Researcher: The target is methionyl-tRNA formyltransferase from Faecalibacterium sp. CAG:82-related_59_9, possibly a single domain of it: MLDKAMAEFKLSESAAHIHNWVRGMNPWPGAWFMTAGGKKIKVMECRVAPSHGEAPGTVLATKPLTVACGEGAVQLLHVVPEGKKPMDGTSFAAGLRLKTGDSL

The starting nanobody, numbered sequentially along its chain, is: QVQLQESGGGLVQPGGSLRLSCAASGSTFSKYVLGWYRQAPGKQREQVATIFAGGVTKYADSVKGRFTISRDNAKNTVYLQMNSLKPEDTAVYYCNAAGLLSPDIEYESWGQGTQVTVSS

A model of the two together, with the target as the first chain:
């Protein structure tokens, strides 16, 4: 049985790797990561963005939701939080009341 | 339902090579995650190589650099090229296909297996 755990990624990985991973896991099983709060978030679309040495998981912007990685950053454009409908990353950040500097 | 049939197994000397094939019948492979698993006597079945629909591959550490998974969607076939074979690679090798039948229904199919024996 294929273990969907294979599709997990960590924000401590590079943005370039995460971007390729997300594309490679589409349409199934879908790439996902675990937030600091323990929620599984499937990522359907992301984009590489620059960072300035922030710790992985640090929120750099919320419109669009931009998160630091081990190298670079990713903009989380479309996500599916566990148990919820697909939404854009900005709406996801608003729902969690995320601010720049928070840890995702 | 997809039916899978492996071929290409056999007896080979250490350091040798084999190419396993897994042909599907029934429907197109292109959307499915395809994989090779193996099971040695008295051991649990373990993942060897996986190729996702988007082309990303994942290998067990024990086979990295020696084995290569590939797919030919036009022929509904997945391959495992096995080089530098070792006695510890001896196992029955199984082909696997997994994915979605519909947005809410997952699907998985296994082949019947092909024996690979690497003589010490």
């Amino acid at each position: 049985m294929l273990d969907k755990a294979m599709a997990e990624f960590k924000l401590s990985e590079s943005a370039a790797h995460i971007h390729n991973w997300v594309r490679g896991m589409n349409p199934w099983p879908g790439a996902w990561f675990m937030t600091a709060g323990g929620k599984k978030i499937k990522v359907m679309e992301c984009r590489v963005a620059p960072s300035h040495g922030e710790a992985p998981g640090t929120v750099l912007a919320t419109k669009p939701l931009t998160v630091a990685c081990g190298e670079g950053a990713v903009q989380l454009l479309h996500v599916v939080p566990e148990g919820k409908k697909p939404m854009d990353g900005t709406s996801f950040a608003a729902g969690l009341r995320l601010k720049t500097g928070d840890s995702l | 339902q997809v039916q899978l049939q492996e071929s290409g197994g056999g007896l080979v000397q250490p350091g040798g090579s084999l190419r396993l094939s897994c042909a599907a019948s029934g429907s197109t492979f292109s959307k499915y995650v395809l994989g090779w698993y193996r099971q040695a006597p008295g051991k649990q079945r373990e993942q060897v190589a996986t190729i996702f629909a988007g082309g990303v591959t994942k290998y067990a550490d024990s086979v990295k650099g020696r084995f290569t998974i590939s797919r030919d969607n036009a022929k509904n076939t997945v391959y495992l090229q096995m080089n530098s074979l070792k006695p510890e690679d001896t196992a029955v090798y199984y082909c696997n296909a997994a994915g979605l039948l519909s947005p809410d229904i997952e699907y998985e199919s296994w082949g019947q297996g092909t024996q690979v024996t690497v003589s010490s």

Modeller: All structures and binding effects here are predicted by assessing computer-built interfaces, not measured.

Researcher: The first variant combines G54D and E108K. The binder's Gly54, in CDR2, grazes target Gly24, while its Glu108, in CDR3, touches target Met1 and hydrogen-bonds to the Leu2 backbone. Is the pair predicted to be deleterious to binding?

Modeller: Yes, deleterious in the prediction, so the starting design remains the baseline. No reliable binding pose emerges. Lysine cannot accept a hydrogen bond as glutamate can, and aspartate may crowd Gly24, so either could be responsible.

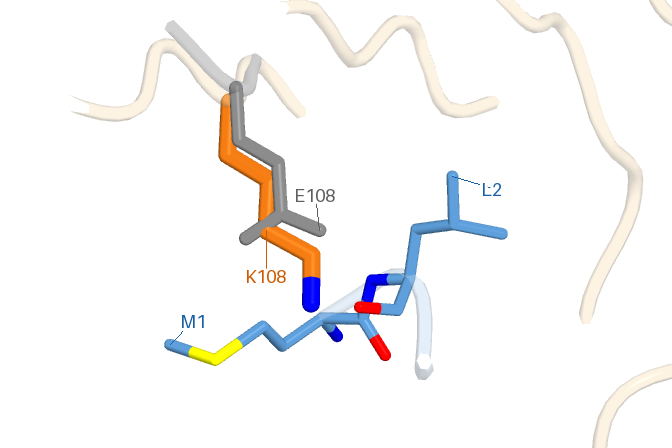
E108K near target Met1 and Leu2, overlaid on the earlier pose, with the old side chain gray, the new one orange and target residues blue. Throughout, dashed lines are the polar contacts of just the one model drawn; the text follows the consensus of the predictions, so the two can differ.

Researcher: Next come F52Y and E108L, again replacing Glu108. The binder's Phe52, in CDR2, rests against target Met25 and Pro29. True or false: predicted binding weakens.

Modeller: True, it is predicted to weaken, and the pose is uncertain. Tyrosine brings a hydroxyl to a nonpolar patch, and leucine has no side-chain hydrogen bonding, either of which could be costly.

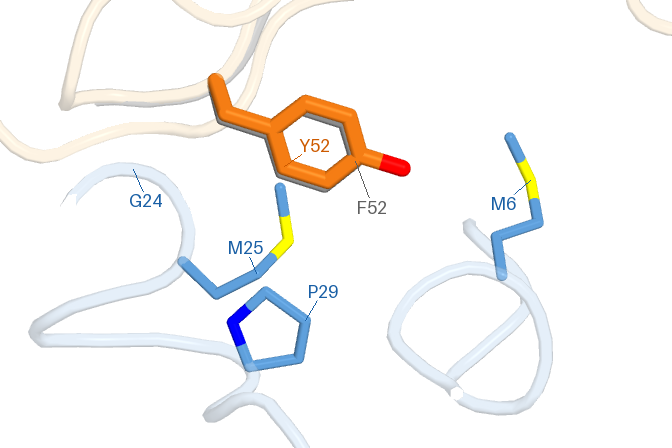
F52Y beside target Met25 and Pro29.

Researcher: F52L alters that same ring, alongside E106Q. The binder's Glu106, in CDR3, forms a salt bridge with target Lys4 and lies against Trp28. Is modelled binding preserved?

Modeller: No, modelled binding is reduced, with no dependable placement. Glutamine keeps glutamate's shape but loses the charge that attracts Lys4, and leucine probably covers less of Met25 and Pro29.

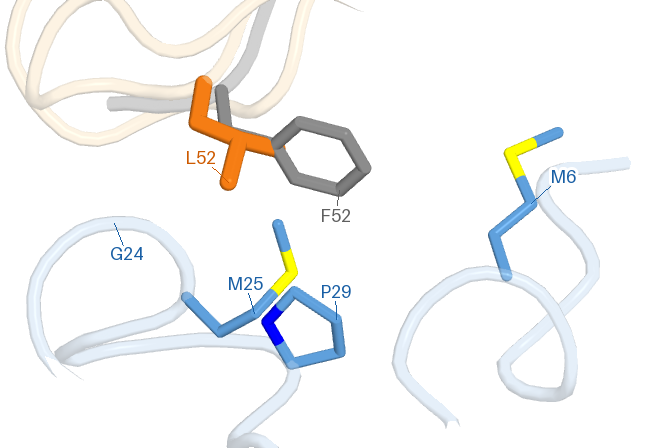
F52L near target Met25 and Pro29, overlaid on the earlier pose.

Researcher: Judge F52M with G54E, at the binder positions facing target Met25, Pro29 and Gly24: does predicted binding drop?

Modeller: Yes, it drops in the prediction, and the contacts are unresolved. Flexible methionine may be a poor substitute for a flat ring, or glutamate may not fit where glycine approaches the target.

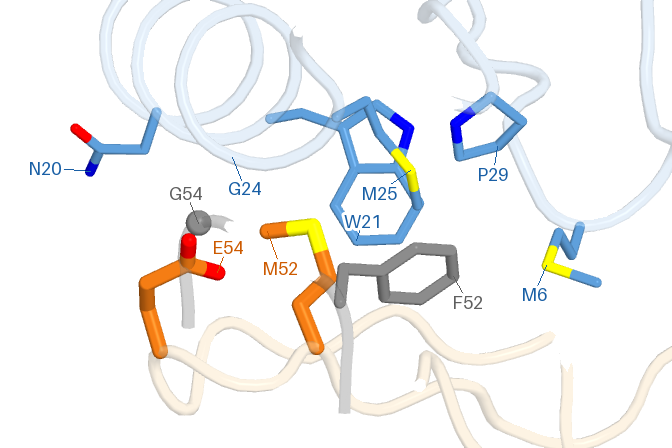
F52M and G54E near target Gly24, Met25 and Pro29.

Researcher: Now F52L comes with A98G. The binder's Ala98, in CDR3, touches target Leu2 and Trp28, while Phe52 covers Met25 and Pro29. Is this expected to be deleterious?

Modeller: Yes, it is expected to harm binding, and no convincing complex forms. Both replacements remove nonpolar surface, and glycine may also loosen the base of the loop.

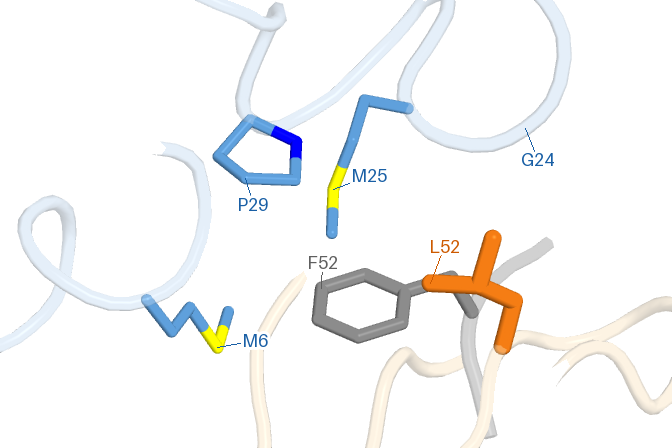
F52L beside target Met25 and Pro29.

Researcher: V33W and A98L enlarge the binder's Val33, in CDR1, and Ala98, which both contact target Leu2 and Trp28. True or false: the model makes this a weaker binder.

Modeller: True, it is weaker in the model, without a settled pose. Two larger side chains may overfill the space beside Leu2 and Trp28.

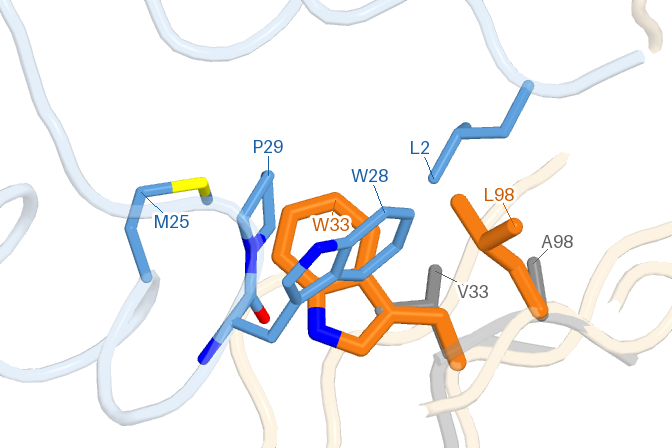
V33W and A98L near target Leu2 and Trp28, overlaid on the earlier pose.

Researcher: Take K58F and I105T. The binder's Lys58, in CDR2, leans on target Met6, and Ile105, in CDR3, has no consistent target contact. Is predicted binding preserved?

Modeller: Yes, essentially preserved in the prediction, and the baseline stays. Phe58 touches target Met6 and Trp21, while Thr105 still makes no lasting contact. The binder's Phe52 gains contact with target Leu2, but its Glu108 loses the hydrogen bond there. The gains and loss may cancel.

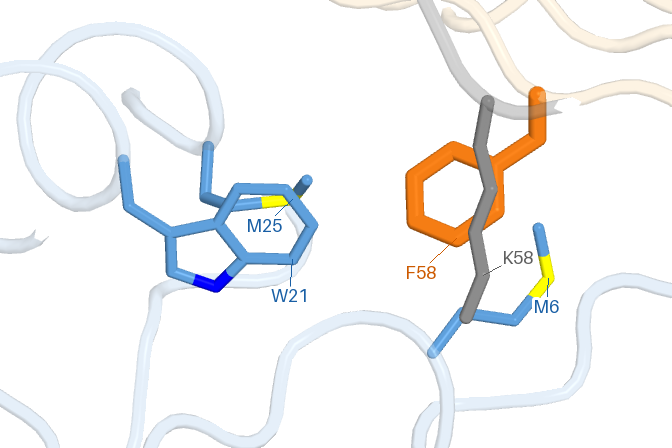
K58F beside target Met6 and Trp21.

Researcher: Judge V33I with E108R, replacing the binder's valine against target Leu2 and Trp28 and its glutamate at Met1 and Leu2. Does computed binding drop?

Modeller: Yes, computed binding drops, and the docking is unreliable. Isoleucine adds only a little bulk, whereas arginine reverses a charge. I suspect the reversal, but the pair cannot establish that.

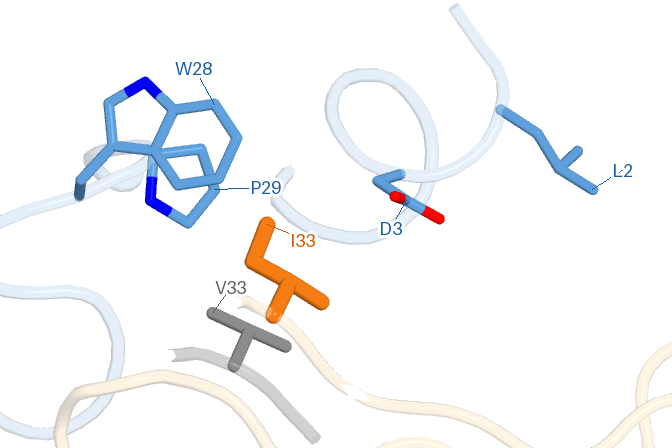
V33I near target Leu2 and Trp28.

Researcher: What about V56I and L100M? The binder's Val56, in CDR2, sits against target Trp21, Gly24 and Met25, and Leu100, in CDR3, against Trp28. Are they predicted to be deleterious?

Modeller: No, they are predicted to be neutral, and neither is carried forward. Ile56 and Met100 keep the same partners, suggesting that both sites tolerate a similar nonpolar side chain.

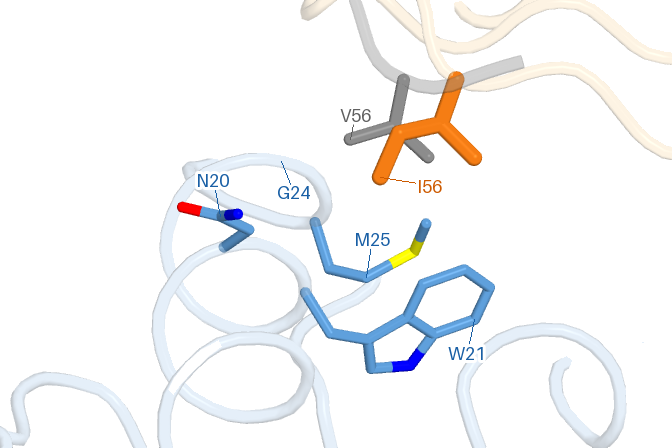
V56I beside target Trp21, Gly24 and Met25.

Researcher: F52M and E106T replace the binder's ring on target Met25 and Pro29 and its acid at Lys4 and Trp28. True or false: expected binding weakens.

Modeller: True, it is expected to weaken, with no trustworthy pose. Threonine is short and uncharged, so it cannot form the salt bridge, and losing the ring may add to the cost.

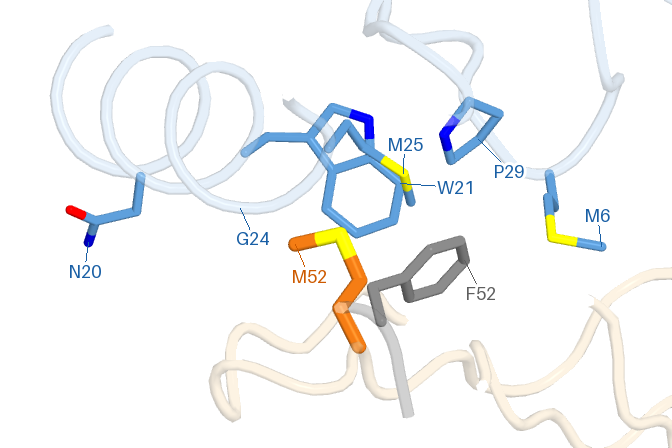
F52M near target Met25 and Pro29.

Researcher: Now E106T accompanies L100F. Both original binder residues touch target Trp28, and Glu106 also pairs with Lys4. Is binding preserved in the model?

Modeller: No, the model has it reduced and cannot place the binder reliably. The missing charge is a plausible cause, so this says little about phenylalanine at 100.

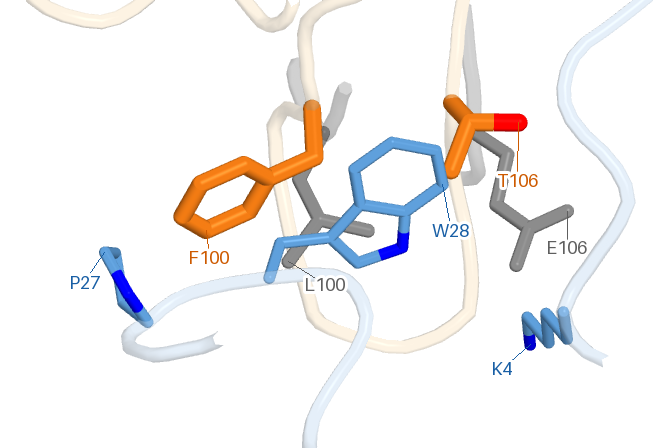
E106T and L100F near target Lys4 and Trp28.

Researcher: Judge F52V with E106I, again at the binder's contacts with target Met25, Pro29, Lys4 and Trp28. Does predicted binding drop?

Modeller: Yes, the prediction falls, leaving the interface undefined. Valine has much less reach than phenylalanine, and isoleucine offers Lys4 no charged partner. Nonpolar character alone may not suffice at these sites.

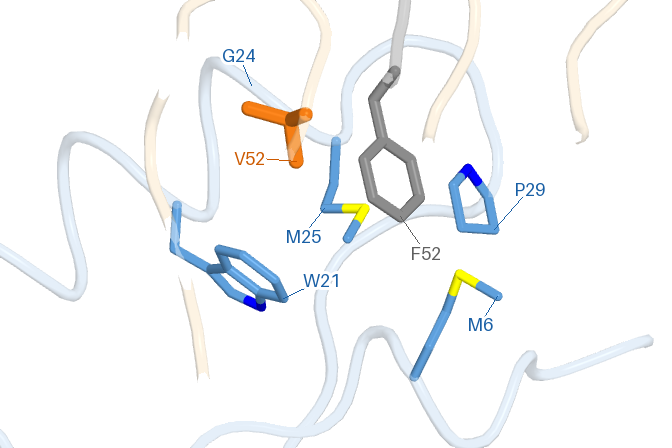
F52V near target Met25 and Pro29.

Researcher: F52M, at the site facing target Met25 and Pro29, now joins G99S. The binder's Gly99, in CDR3, just brushes target Trp28. Is this computed to be deleterious?

Modeller: Yes, it is computed to be deleterious, with an uncertain pose. Every variant lacking Phe52 has fared worse, which points to the ring more than the serine, although none changes it alone.

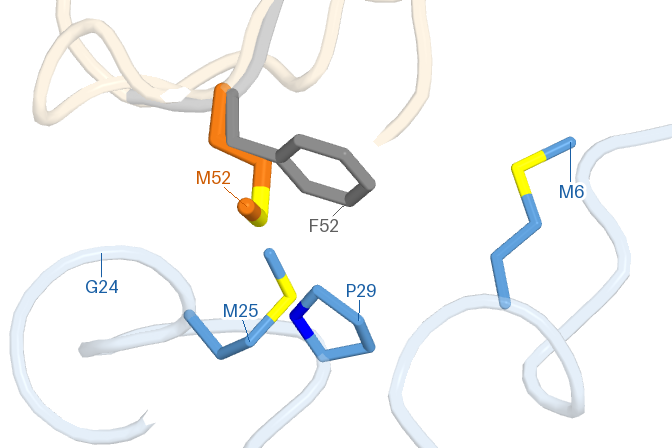
F52M near target Met25 and Pro29, overlaid on the earlier pose.

Researcher: V56R and A98P replace the binder's valine against target Trp21, Gly24 and Met25 and its alanine against Leu2 and Trp28. True or false: modelled binding weakens.

Modeller: True, modelled binding is weaker, and no clear arrangement emerges. Arginine brings a long, charged side chain to a largely nonpolar surface, and proline may distort the CDR3 backbone.

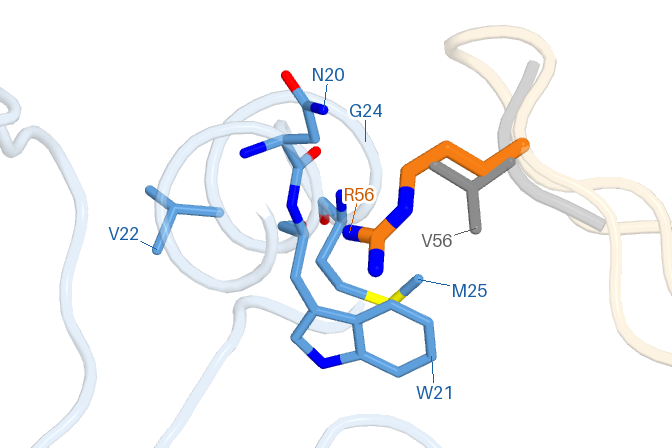
V56R near target Trp21, Gly24 and Met25, overlaid on the earlier pose.

Researcher: Consider L100R and E108D. The binder's Leu100 touches target Trp28, and Glu108 contacts Met1 and the Leu2 backbone. Is predicted binding preserved?

Modeller: Preserved and improved in the prediction, so this becomes the baseline. Arg100 keeps the Trp28 contact, while Asp108 touches Met1 and hydrogen-bonds to its backbone instead of Leu2's. Arginine can lie favorably against an aromatic ring, and the shorter acid may fit better, but the credit cannot be divided.

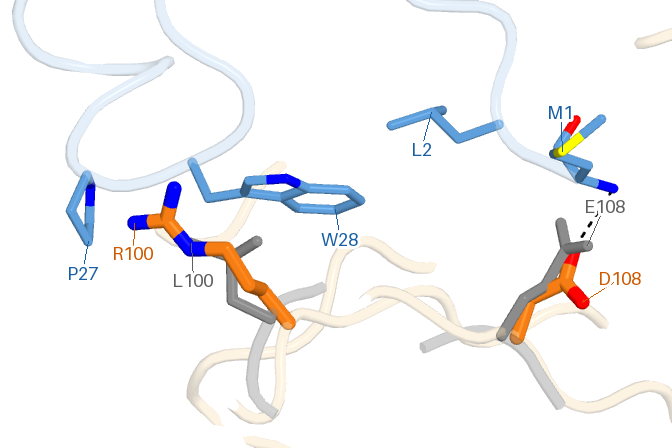
E108D and L100R beside target Met1, Leu2 and Trp28.

Researcher: On that baseline, judge Y32N with G99Y. The binder's Tyr32, in CDR1, has no persistent target contact, and Gly99 skims target Trp28. Does expected binding drop?

Modeller: No, expected binding climbs, and both replacements are kept. Asn32 makes no stable contact, and Tyr99 still only skims Trp28. The binder's Val56 picks up a contact with target Met25 that the starting design also had. The replaced residues' contacts don't explain the gain, which may come from loop shape.

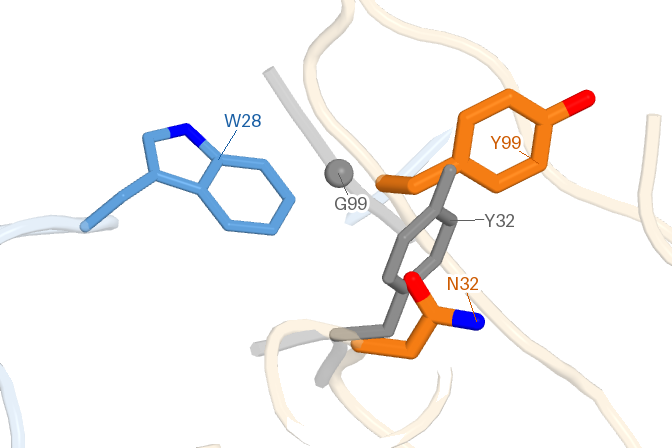
G99Y and Y32N, with target Trp28.

Researcher: Next are K58N and D108N. The binder's Lys58 touches target Met6, and Asp108 hydrogen-bonds to the Met1 backbone. Are they predicted to be deleterious?

Modeller: Yes, severely so in the prediction, with no credible pose, and the baseline stands. Asn58 lacks the nonpolar length that lysine or phenylalanine offers Met6, and Asn108 lacks the negative charge. Either loss might matter.

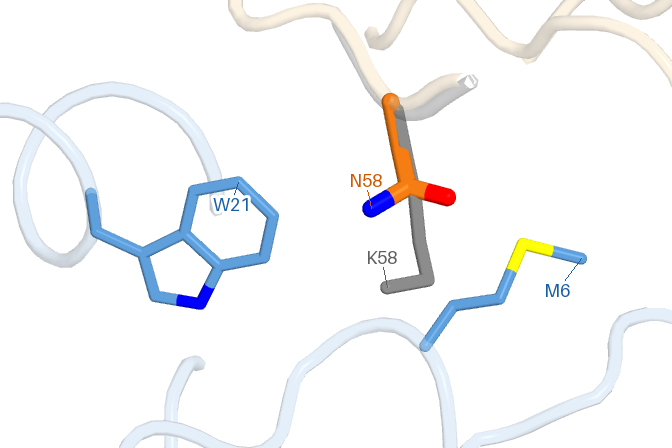
K58N near target Met6 and Trp21, overlaid on the earlier pose.

Researcher: Then G54Q and E106D. In this baseline, the binder's Gly54 makes a backbone-to-backbone hydrogen bond with target Gly24. Its Glu106 pairs with Lys4 and both touches and hydrogen-bonds to Trp28. True or false: computed binding weakens.

Modeller: True, computed binding is far weaker, and the pose is unresolved. Aspartate keeps the charge but may be too short to reach both partners, while glutamine may obstruct the close backbone approach.

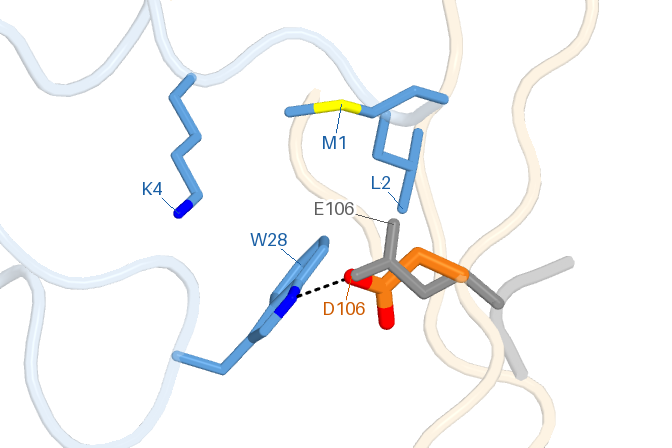
E106D near target Lys4 and Trp28.

Researcher: P103E and Y107F both lie in the binder's CDR3. Pro103 has no regular target contact, and Tyr107 only grazes target Met1. Is modelled binding preserved?

Modeller: Preserved and improved in the model, so both are carried forward. Glu103 makes no lasting contact and Phe107 still only grazes Met1, so the contacts leave this gain unexplained.

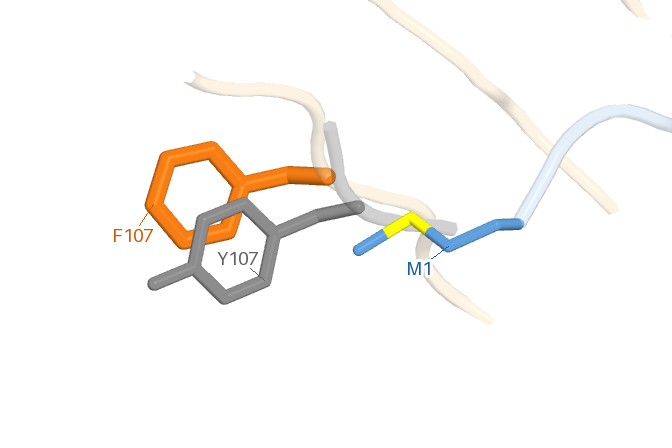
Y107F near target Met1.

Researcher: Which design is best overall?

Modeller: That last variant, which carries Y32N, G99Y, L100R, P103E, Y107F and E108D. It is predicted to bind far better than the start, with moderate confidence in its interface. Its sequence is: QVQLQESGGGLVQPGGSLRLSCAASGSTFSKNVLGWYRQAPGKQREQVATIFAGGVTKYADSVKGRFTISRDNAKNTVYLQMNSLKPEDTAVYYCNAAYRLSEDIEFDSWGQGTQVTVSS

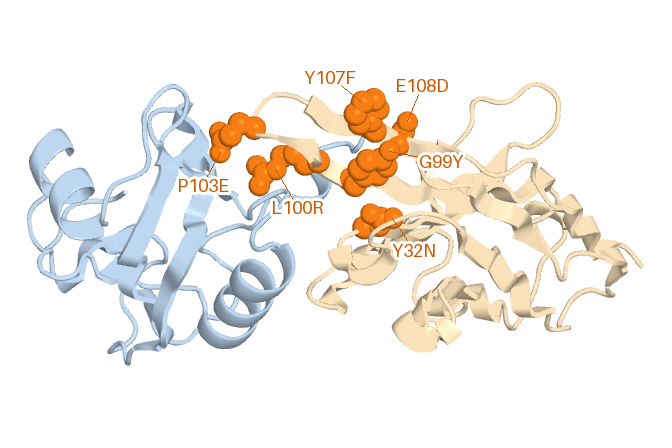
The final complex, with the target pale blue, the binder pale orange and side chains that differ from the start as orange spheres.

Researcher: What does this target want from a binder?

Modeller: Every variant changes two residues, so individual preferences are inferences. The predictions favor small nonpolar residues at binder positions 33 and 98, by target Leu2 and Trp28, with Arg100 also against Trp28. They favor binder Phe52 over target Met6, Met25 and Pro29, and valine or isoleucine at 56 against Trp21, Gly24 and Met25. Target Met6 also meets the binder's Gln47, Thr50 and position 58, where lysine or phenylalanine seems acceptable.

For polar contacts, they favor binder Gly54 against the target's Gly24 backbone, Glu106 reaching Lys4 and Trp28, and an acid at 108, aspartate in the best design, at the Met1 backbone. They argue against replacing Phe52 or Gly54, crowding 33 and 98, putting arginine at 56, shortening Glu106, or removing the negative charge at 106 or 108.